# A Nanobody Against a Bacterial DUF4440 Domain-Containing Protein

The target is a DUF4440 domain-containing protein from Bacteria: MSLAPIGLALLLFSPQPQPQDQAPVPSPRDVASIEAVVAAVYDVISGPKGEPRDWDRFRSLFVPDARLIPVVVGPEGGATVRVLGVEDYILLADRAMAADGFFEREISRKVDRFGKLAHVFSTYESRRDEADLEPFARGINSFQLLDTGDGGWRVVTIYWDAERPDAPIPDAYLPPAAGPSPDRP
The starting binder is a nanobody; both chains are numbered sequentially as shown: QVQLVESVGGLVQPGDSLRLSCAASGPNFDAYTMAWFRQVPGKEREFVSHILPKGFTSYADSVEGRFTISRDSAKRTVYLQMNTLAPEDTAAYYCAAYEGSNPLIIFFDDKFSWGQGTLVTVSS

This is the structural model for those sequences.
């Protein structure tokens, strides 16, 4: 078991038995459409250094047992994943965002829908300050979404990979009119 | 695969400066997030600083303002300039590398390539 910082919040905060096992109720606006729930995810995680995010709003956007899964490239060059629950992600993200500001926004979207299932291939840019001319990272979030009916949309999974120099984002997933780096060597 | 070799550390006095370097071998240096971690015996290894492929840097609160990370693509080397050293900075310092720009990577240290570490001792 890695003794990385993940355990700090769990060790320091012995939560009282609370209805935290029940998902918070989302604002209807956040979950009214595929577009709304994706935008709400980007909005809730964004903010300046040290500002607490509204993690109850974040929780409200996901089904129970949802997963957040970054692709990770290891020292041997092979790709693996790290499978996080919602609370695991909150712990890690809250700590990372305390060190630096984090603003993530969508720059392109492709949507497929069938019945109660939707998949969104959402190209993102990440900045430490909204005014930064260049993002420090960009990549693609693969959202799997569930139409719950009267309760609105929820995220089942976010699975993502960041752009690397040897794996540029294909033009099909960038905004029209020569996205941020189409003519770089 | 990447291999990392840290410079020799040292014994210094409080208030002194010391610069560590880490030479990376292997292809694709410019794709690496380069990082420094440190470990006091008996304690968990802790994050010190990293520098992303595009040059963005981050620092642990305990070293921000005193330490500076930088990289030199031509030499395939990352540096940690440590100023205003204090006894609590005494540790083994490890160079680490990961391919990509995932900001959560500092919490998945089992995915880094690691150097052998170098001891920095600040006398009390």
């Amino acid at each position: 078991m890695s003794l990385a910082p993940i355990g700090l919040a769990l060790l320091l905060f012995s939560p009282q038995p609370q209805p935290q096992d029940q998902a918070p109720v989302p604002s209807p606006r956040d979950v009214a459409s595929i577009e709304a729930v994706v935008a709400a995810v980007y909005d809730v995680i964004s903010g300046p250094k040290g500002e607490p995010r509204d993690w109850d709003r974040f929780r409200s956007l996901f089904v129970p047992d949802a997963r957040l899964i970054p692709v990770v490239v290891g020292p041997e060059g092979g790709a693996t994943v790290r499978v996080l629950g919602v609370e695991d992600y909150i712990l890690l993200a809250d700590r990372a965002m305390a060190a630096d500001g984090f603003f993530e926004r969508e720059i392109s979207r492709k949507v497929d829908r069938f019945g109660k299932l939707a998949h969104v291939f959402s190209t993102y840019e990440s900045r430490r300050d909204e005014a930064d001319l260049e993002p420090f990272a960009r990549g693609i979030n693969s959202f799997q979404l569930l139409d719950t009916g009267d309760g609105g949309w929820r995220v089942v999974t976010i699975y993502w990979d960041a752009e690397r120099p040897d794996a540029p984002i294909p033009d099909a997933y960038l905004p029209p009119a020569a996205g941020p780096s189409p003519d770089r060597p | 695969q990447v291999q990392l070799v840290e410079s020799v550390g040292g014994l210094v006095q409080p208030g002194d400066s010391l610069r560590l370097s880490c030479a990376a071998s292997g292809p694709n240096f410019d794709a690496y997030t380069m990082a420094w971690f440190r470990q006091v015996p008996g304690k968990e290894r802790e994050f010190v600083s990293h520098i992303l492929p595009k040059g963005f840097t981050s620092y642990a609160d305990s070293v921000e303002g005193r330490f500076t990370i930088s990289r030199d693509s031509a030499k395939r080397t990352v540096y940690l300039q440590m100023n205003t050293l204090a006894p609590e900075d005494t540790a083994a310092y490890y160079c680490a590398a990961y391919e990509g720009s995932n900001p959560l990577i500092i919490f998945f240290d089992d995915k880094f390539s690691w150097g052998q570490g170098t001891l920095v001792t600040v006398s009390s």

Every structure and every binding effect described here comes from computation; nothing has been measured.

1. The first candidate carries P103H, in CDR3. Model output for P103H: improved binding to the target, by a plain margin. In the starting design, the binder's Pro103 makes only slight contact with the target's Ala96 and Phe102. His103 packs against Tyr89 and Phe102 and hydrogen-bonds to Tyr89. The likely reason is that histidine offers both an aromatic ring and a polar group to a patch that can use both, whereas proline offers neither. Elsewhere, binder Asp61 gains a salt bridge with target Lys49, while Leu104 loses its packing on Trp160. P103H is carried forward, and the design bearing it becomes the incumbent.

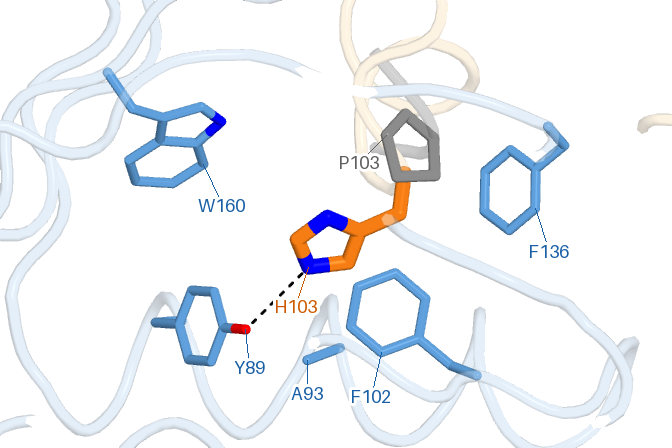
Close-up of P103H near target residues Tyr89, Phe102 and Trp160, with the old side chain in gray, the new one in orange and the target in blue. Each close-up shows one of several predicted models, with close polar atoms joined by dashes; the text goes by what most predictions agree on, which may be fewer bonds.

2. The next candidate combines Y59L/E99Y/F107W/S113M. The four swaps together seem to hurt predicted binding, plainly though not drastically. In CDR3, Glu99 packs on target Val73; Tyr99 keeps that contact and adds Arg164 and Asp166, with a hydrogen bond to Asp166. Met113 packs more firmly on Pro75 than Ser113 does. Against this, Trp107 loses the Ala96 contact that Phe107 has, and His103 loses both its hydrogen bond to Tyr89 and its packing there. Position 59, in CDR2, has no steady contact either way. Losing the His103 contacts may outweigh the gains, but the swaps are not separated. The incumbent stays.

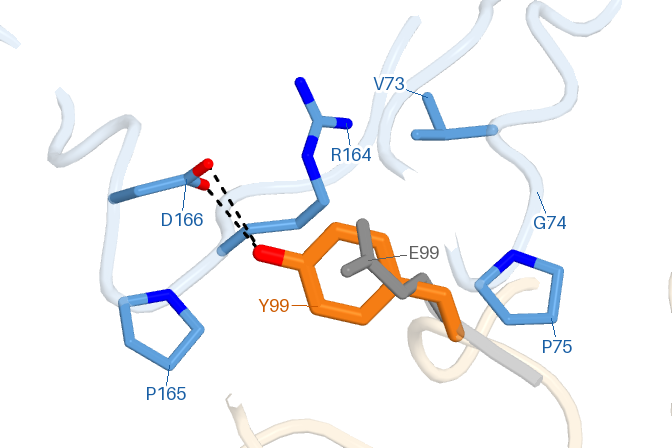
Close-up of E99Y, with target residues Val73, Arg164 and Asp166 among those drawn.

3. D110F is a single swap in CDR3. The binder bearing D110F falls far short of the incumbent in the predictions. In the incumbent, Asp110 forms a salt bridge with target Arg82. Phenylalanine has no charge with which to replace it, which probably explains the loss. The model finds no placement for this variant that it trusts, so any new contacts cannot be read. The incumbent stays.

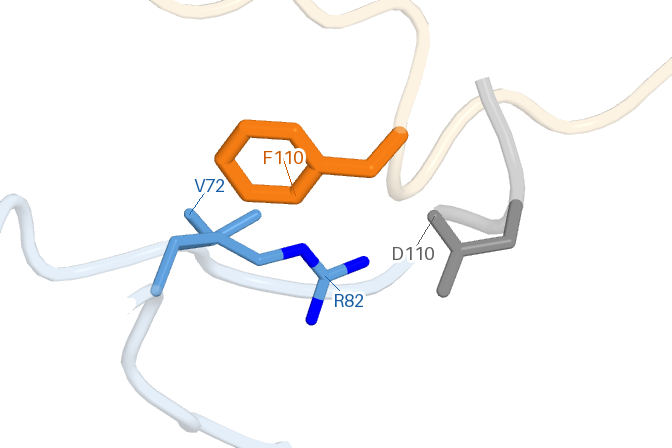
Close-up of D110F near target residues Val72 and Arg82, with the variant laid onto the earlier design's pose.

4. This candidate carries T57I/F108Y/S113D. The trio is expected to weaken binding by a large margin. Thr57, in CDR2, hydrogen-bonds to target Arg128 through its backbone, not its side chain. Phe108, in CDR3, packs on Pro70, Val72, Arg82 and Leu92, while Ser113 only grazes Pro75. The variant has no dependable modelled pose. One possible cause is the tyrosine's added hydroxyl, a polar group entering a largely apolar pocket, but the three swaps arrive together and none can be singled out. The incumbent stays.

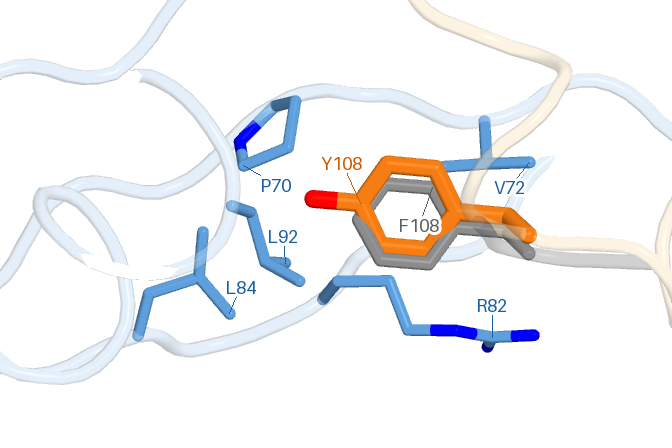
Close-up of F108Y near target residues Pro70, Val72, Arg82 and Leu92, with the variant laid onto the earlier design's pose.

5. N102D changes one CDR3 residue. For this variant, binding to the target probably persists unchanged. Asn102 lies lightly against target Pro70, Val71, Trp160 and Ala162. Asp102 hydrogen-bonds to Trp160, but Phe56, in CDR2, loses its packing on Glu134. A small gain offset by a small loss would fit a level result, though the contacts do not prove it. The swap is not adopted here, and the incumbent keeps Asn102.

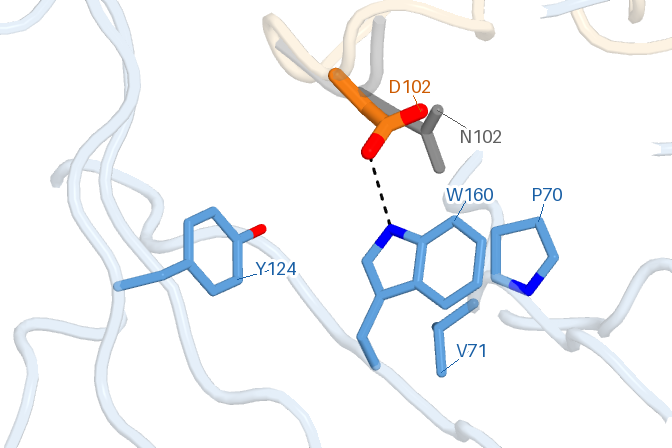
Close-up of N102D near target residues Pro70, Val71 and Trp160.

6. D110S returns to the position of the third candidate. After D110S, the predicted affinity for the target is much lower. Serine is small and polar where phenylalanine is large and apolar, yet both fail in this background. What they share is the missing negative charge, so the salt bridge from Asp110 to target Arg82 is the likeliest thing being missed. Again the model offers no pose worth reading in detail. The incumbent stays.

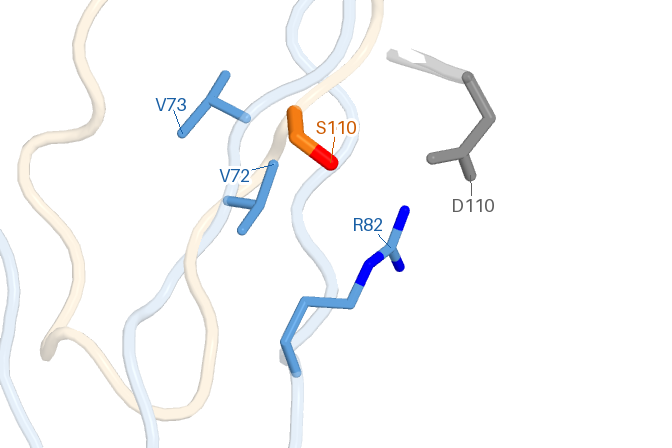
Close-up of D110S near target residues Val72, Val73 and Arg82, with the variant laid onto the earlier design's pose.

7. F108Q is another single CDR3 swap. Model output for F108Q: severely impaired binding to the target. Phe108 packs on target Pro70, Val72, Arg82 and Leu92. Glutamine is polar and lacks the aromatic ring, so it probably cannot replace that apolar packing. No trustworthy pose emerges. Because this swap stands alone, it is clearer evidence for phenylalanine at 108 than the fourth candidate gives. The incumbent stays.

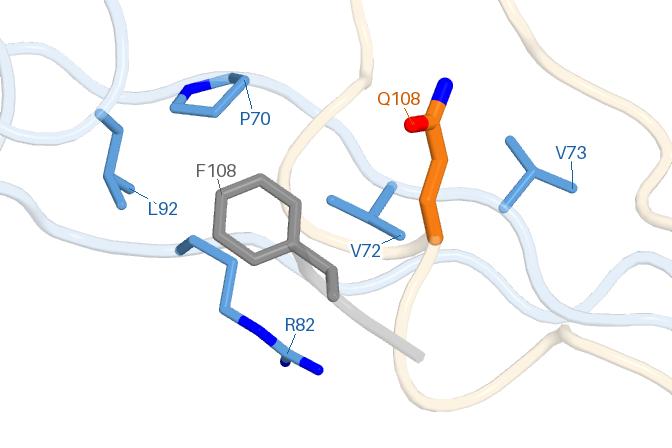
Close-up of F108Q near target residues Pro70, Val72, Arg82 and Leu92, with the variant laid onto the earlier design's pose.

8. This candidate carries E99L/N102D/D109L/K111Y, all in CDR3. The combination seems to help, with plainly better predicted binding. Lys111 packs on target Val72 and Thr80 but sits close to Arg82, a like charge. Tyr111 keeps the packing, extends it to Arg82 and removes the repulsion, a plausible source of benefit. Asp102 again hydrogen-bonds to Trp160, Leu99 makes only light contact with Val73 and Arg164, and position 109 has no steady contact before or after. Tyr98 gains a hydrogen bond to the backbone of Val73, while the salt bridge from Asp61 to Lys49 is lost. N102D alone is neutral earlier; the other three are not isolated. All four are carried forward in the new incumbent.

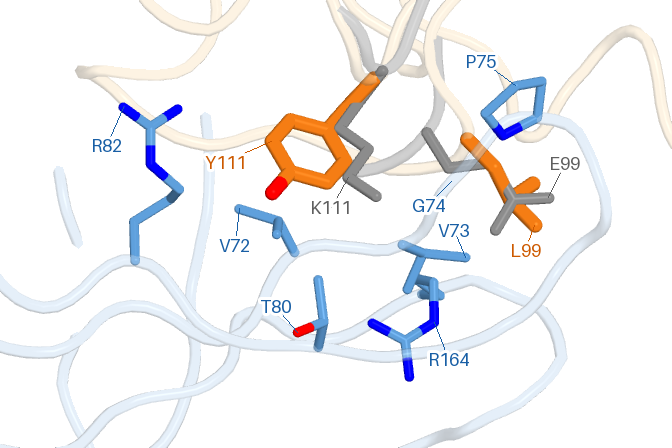
Close-up of K111Y and E99L, with target residues Val72, Val73, Thr80, Arg82 and Arg164 among those drawn.

9. Y98R is a single swap in CDR3. The binder bearing Y98R is predicted to underperform the incumbent by a wide margin. Tyr98 packs on target Val73 and hydrogen-bonds to its backbone; Arg98 makes no steady contact. The pose shifts, and packing is lost by Ala31 on Pro165, Phe56 on Arg128 and Phe108 on Arg82. Losing the tyrosine's contacts is a reasonable explanation in this background, where nothing else changes to compensate. The incumbent stays.

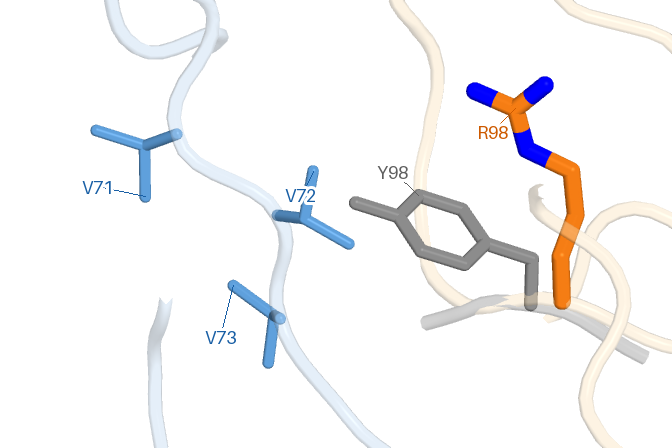
Close-up of Y98R near target residues Val71, Val72 and Val73.

10. This candidate carries L104P/I105N/D110F/Y111W, all in CDR3. The set is expected to weaken binding greatly. Leu104 packs on target Tyr89, Leu92 and Ala93, and Tyr111 on Val72, Thr80 and Arg82. Ile105 and Asp110 have only marginal contacts, with Val72 and Pro75 respectively; Asp110 no longer bridges Arg82 in this incumbent. Proline restricts the backbone and may disturb the loop at 104, but with four swaps and no reliable pose, the cause stays open. The incumbent stays.

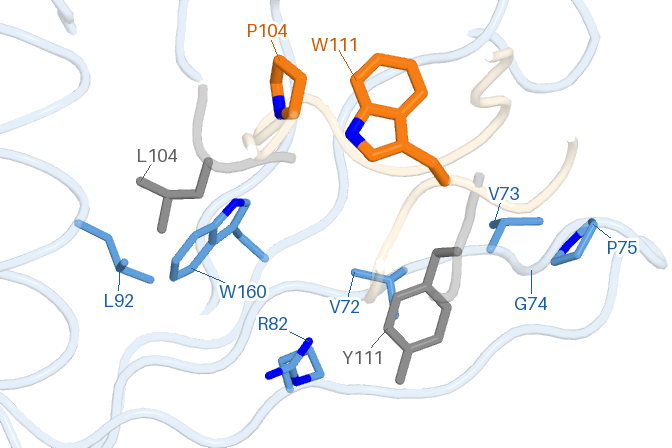
Close-up of Y111W and L104P, with target residues Val72, Arg82, Leu92 and Trp160 among those drawn, and the variant laid onto the earlier design's pose.

11. The next candidate carries L99F/D102Y/Y111P in CDR3. For this variant, binding to the target probably deteriorates, and by a large amount. Phe99 packs more broadly than Leu99, reaching target Val73, Gly74, Pro75 and Arg164. However, Tyr102 packs on Ala162 without the hydrogen bond Asp102 makes to Trp160, and Pro111 loses all the packing of Tyr111. The pose shifts, and Glu64 loses its salt bridge with Lys49. The lost contacts at 102 and 111 may matter more than the gain at 99, but the swaps are not separated. The incumbent stays.

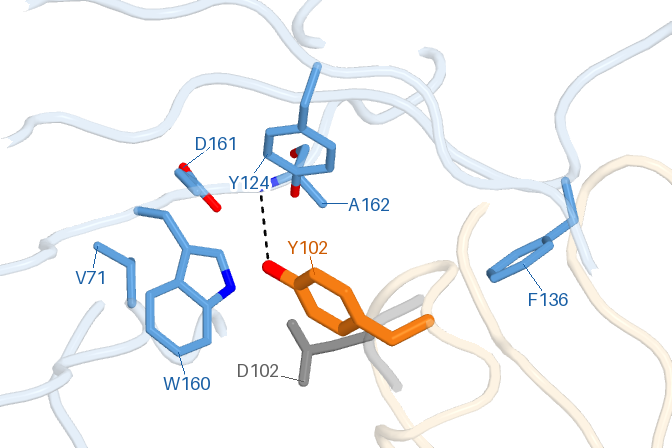
Close-up of D102Y, with target residues Trp160 and Ala162 among those drawn.

12. This candidate carries F56D/Y111N/S113G. After these swaps, the predicted affinity for the target is far lower. In CDR2, Phe56 packs on target Arg128, Pro135 and Phe136; Asp56 has no steady contact. In CDR3, Asn111 loses the packing of Tyr111 on Val72, Thr80 and Arg82, and Gly113 loses a faint touch on Pro75. The pose shifts, and His103 loses its hydrogen bond to Tyr89. Two aromatic side chains give way to smaller polar ones, which probably costs apolar packing, though the share of each is unknown. The incumbent stays.

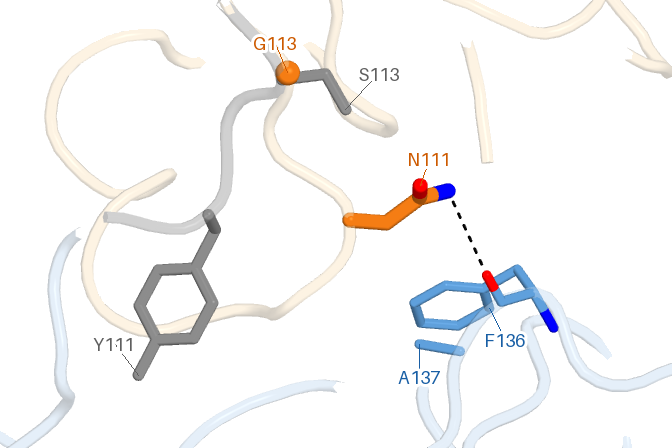
Close-up of Y111N and S113G near target residues Phe136 and Ala137, with the old binder laid onto the new pose.

13. This candidate carries Y98R/D110F/F112L, all in CDR3. Model output for the trio: greatly improved binding to the target. Phe110 packs on target Pro70, Arg82 and Leu92, where Asp110 only brushes Pro75. Leu112 packs on Val72, Val73, Gly74 and Thr80, where Phe112 also only brushes Pro75. Arg98 has light contacts along residues 71 to 75, giving up the tyrosine's hydrogen bond. The pose shifts, and Phe108 loses its packing on Arg82 and Leu92 as Phe110 takes up both. New apolar packing at 110 and 112 is a likely contributor, but the trio is not dissected, and Y98R alone is unfavorable earlier. All three are carried forward in the new incumbent.

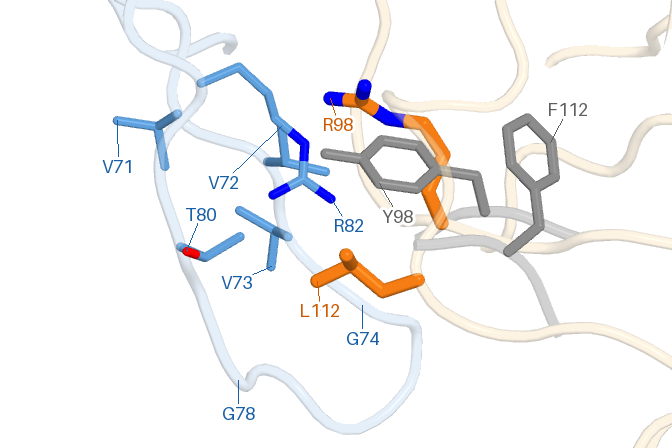
Close-up of F112L and Y98R, with target residues Val72, Val73, Gly74 and Thr80 among those drawn.

14. This candidate carries T57Y/D102M/F110D. Together the swaps seem to hurt predicted binding badly. Phe110 packs on target Pro70, Arg82 and Leu92, and Asp102 hydrogen-bonds to Trp160; methionine cannot supply the same polar interaction, nor aspartate the same apolar packing. Thr57 bonds to Arg128 through its backbone, so the effect of a new side chain there is hard to infer. There is no reliable pose, and no single swap can be blamed. The incumbent stays.

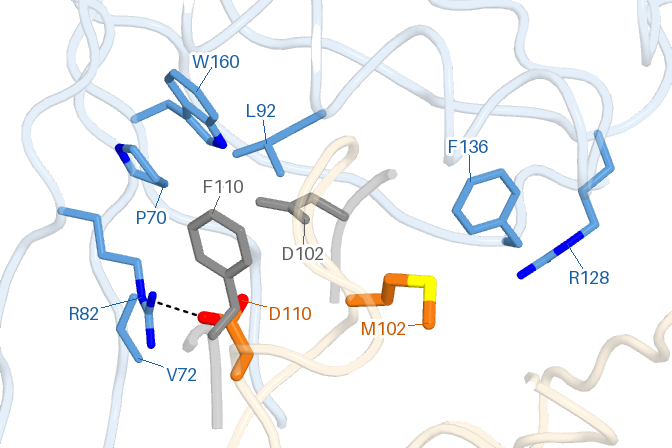
Close-up of F110D and D102M, with target residues Pro70, Arg82, Leu92 and Trp160 among those drawn.

15. This candidate carries L99E/L104I/F110W, all in CDR3. The binder bearing them is predicted to fall far below the incumbent. Glu99 keeps the backbone hydrogen bond with target Val73 but loses packing on Gly74 and Pro75 and places a negative charge near Asp166. Ile104 keeps Ala93 and Trp160 but loses Tyr89 and Leu92. Trp110 gains Val72 and Leu84 but loses Leu92. Charge repulsion at 99 and poorer packing at 104 are plausible causes, not separable ones. The incumbent stays.

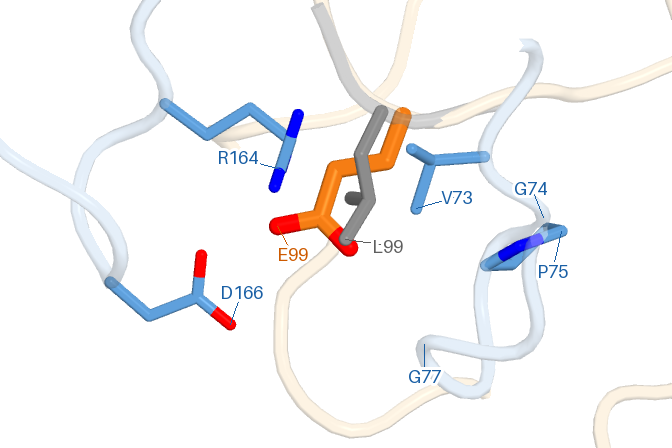
Close-up of L99E, with target residues Val73, Gly74, Pro75, Arg164 and Asp166 among those drawn.

16. This candidate carries L52T/T57D/S58G in CDR2 and D102E in CDR3. The set is expected to weaken binding by a large margin. Leu52 packs on target Phe136, and Ser58 hydrogen-bonds to Asp100. Threonine offers less apolar surface, and glycine has no side chain with which to bond, so both contacts are probably compromised. Asp102, bonded to Trp160, becomes the longer glutamate. Without a dependable pose, the individual effects cannot be told apart. The incumbent stays.

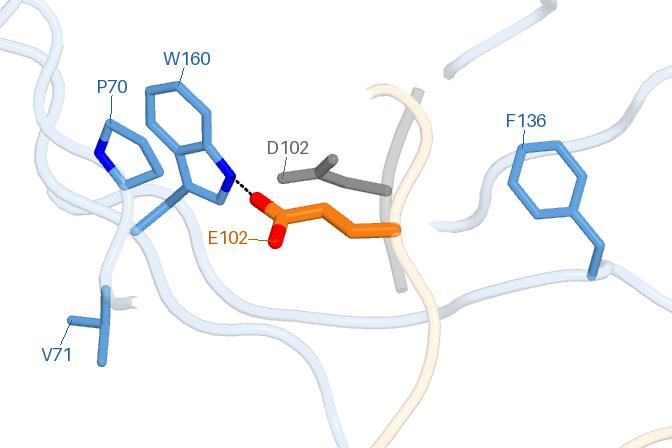
Close-up of D102E near target residues Pro70, Val71, Phe136 and Trp160.

The best design overall is therefore the thirteenth candidate, predicted to bind far better than the starting nanobody. It differs from it by Y98R/E99L/N102D/P103H/D109L/D110F/K111Y/F112L: QVQLVESVGGLVQPGDSLRLSCAASGPNFDAYTMAWFRQVPGKEREFVSHILPKGFTSYADSVEGRFTISRDSAKRTVYLQMNTLAPEDTAAYYCAARLGSDHLIIFFLFYLSWGQGTLVTVSS

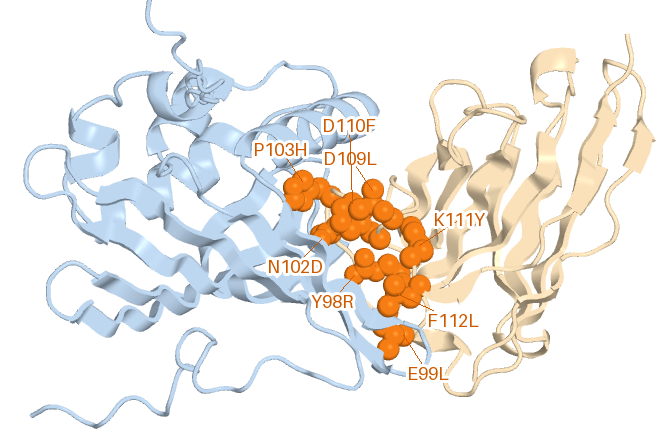
The whole final complex, with the target in pale blue, the binder in pale orange and the side chains that differ from the start shown as orange spheres.

What this target wants from a binder, as far as the predictions go, is a mostly apolar CDR3 with a few well-placed polar groups. Leu104 suits the pocket formed by target Tyr89, Leu92, Ala93 and Trp160; proline and isoleucine appear there only in losing combinations. His103 is the clearest single gain, pairing with Tyr89 and Phe102. Asp102 bonds to Trp160 but is neutral when tested alone.

Around target Arg82, context decides. Asp110 is favored while it forms the salt bridge, whereas Phe110 is favored in the final background, alongside Arg98 and Leu112. Phe108 matters in the earlier pose, where glutamine alone is costly; its role after the pose shifts is untested. Tyr111 arrives in a winning set, and its replacements by tryptophan, proline and asparagine all sit in losing ones. Leu99 and Leu112 suit the stretch from Val72 to Gly74.

CDR2 contributes apolar Leu52 and Phe56 near target Phe136, Ser58 bonded to Asp100, and a backbone bond from Thr57 to Arg128. Swaps here appear only in losing groups, so keeping these residues is the cautious choice. Acidic Asp61 and Glu64 suit Lys49.

The predictions favor avoiding polar replacements in apolar pockets, negative charge near Asp166, positive charge near Arg82, and any exchange of a charged partner unless the surrounding contacts change with it.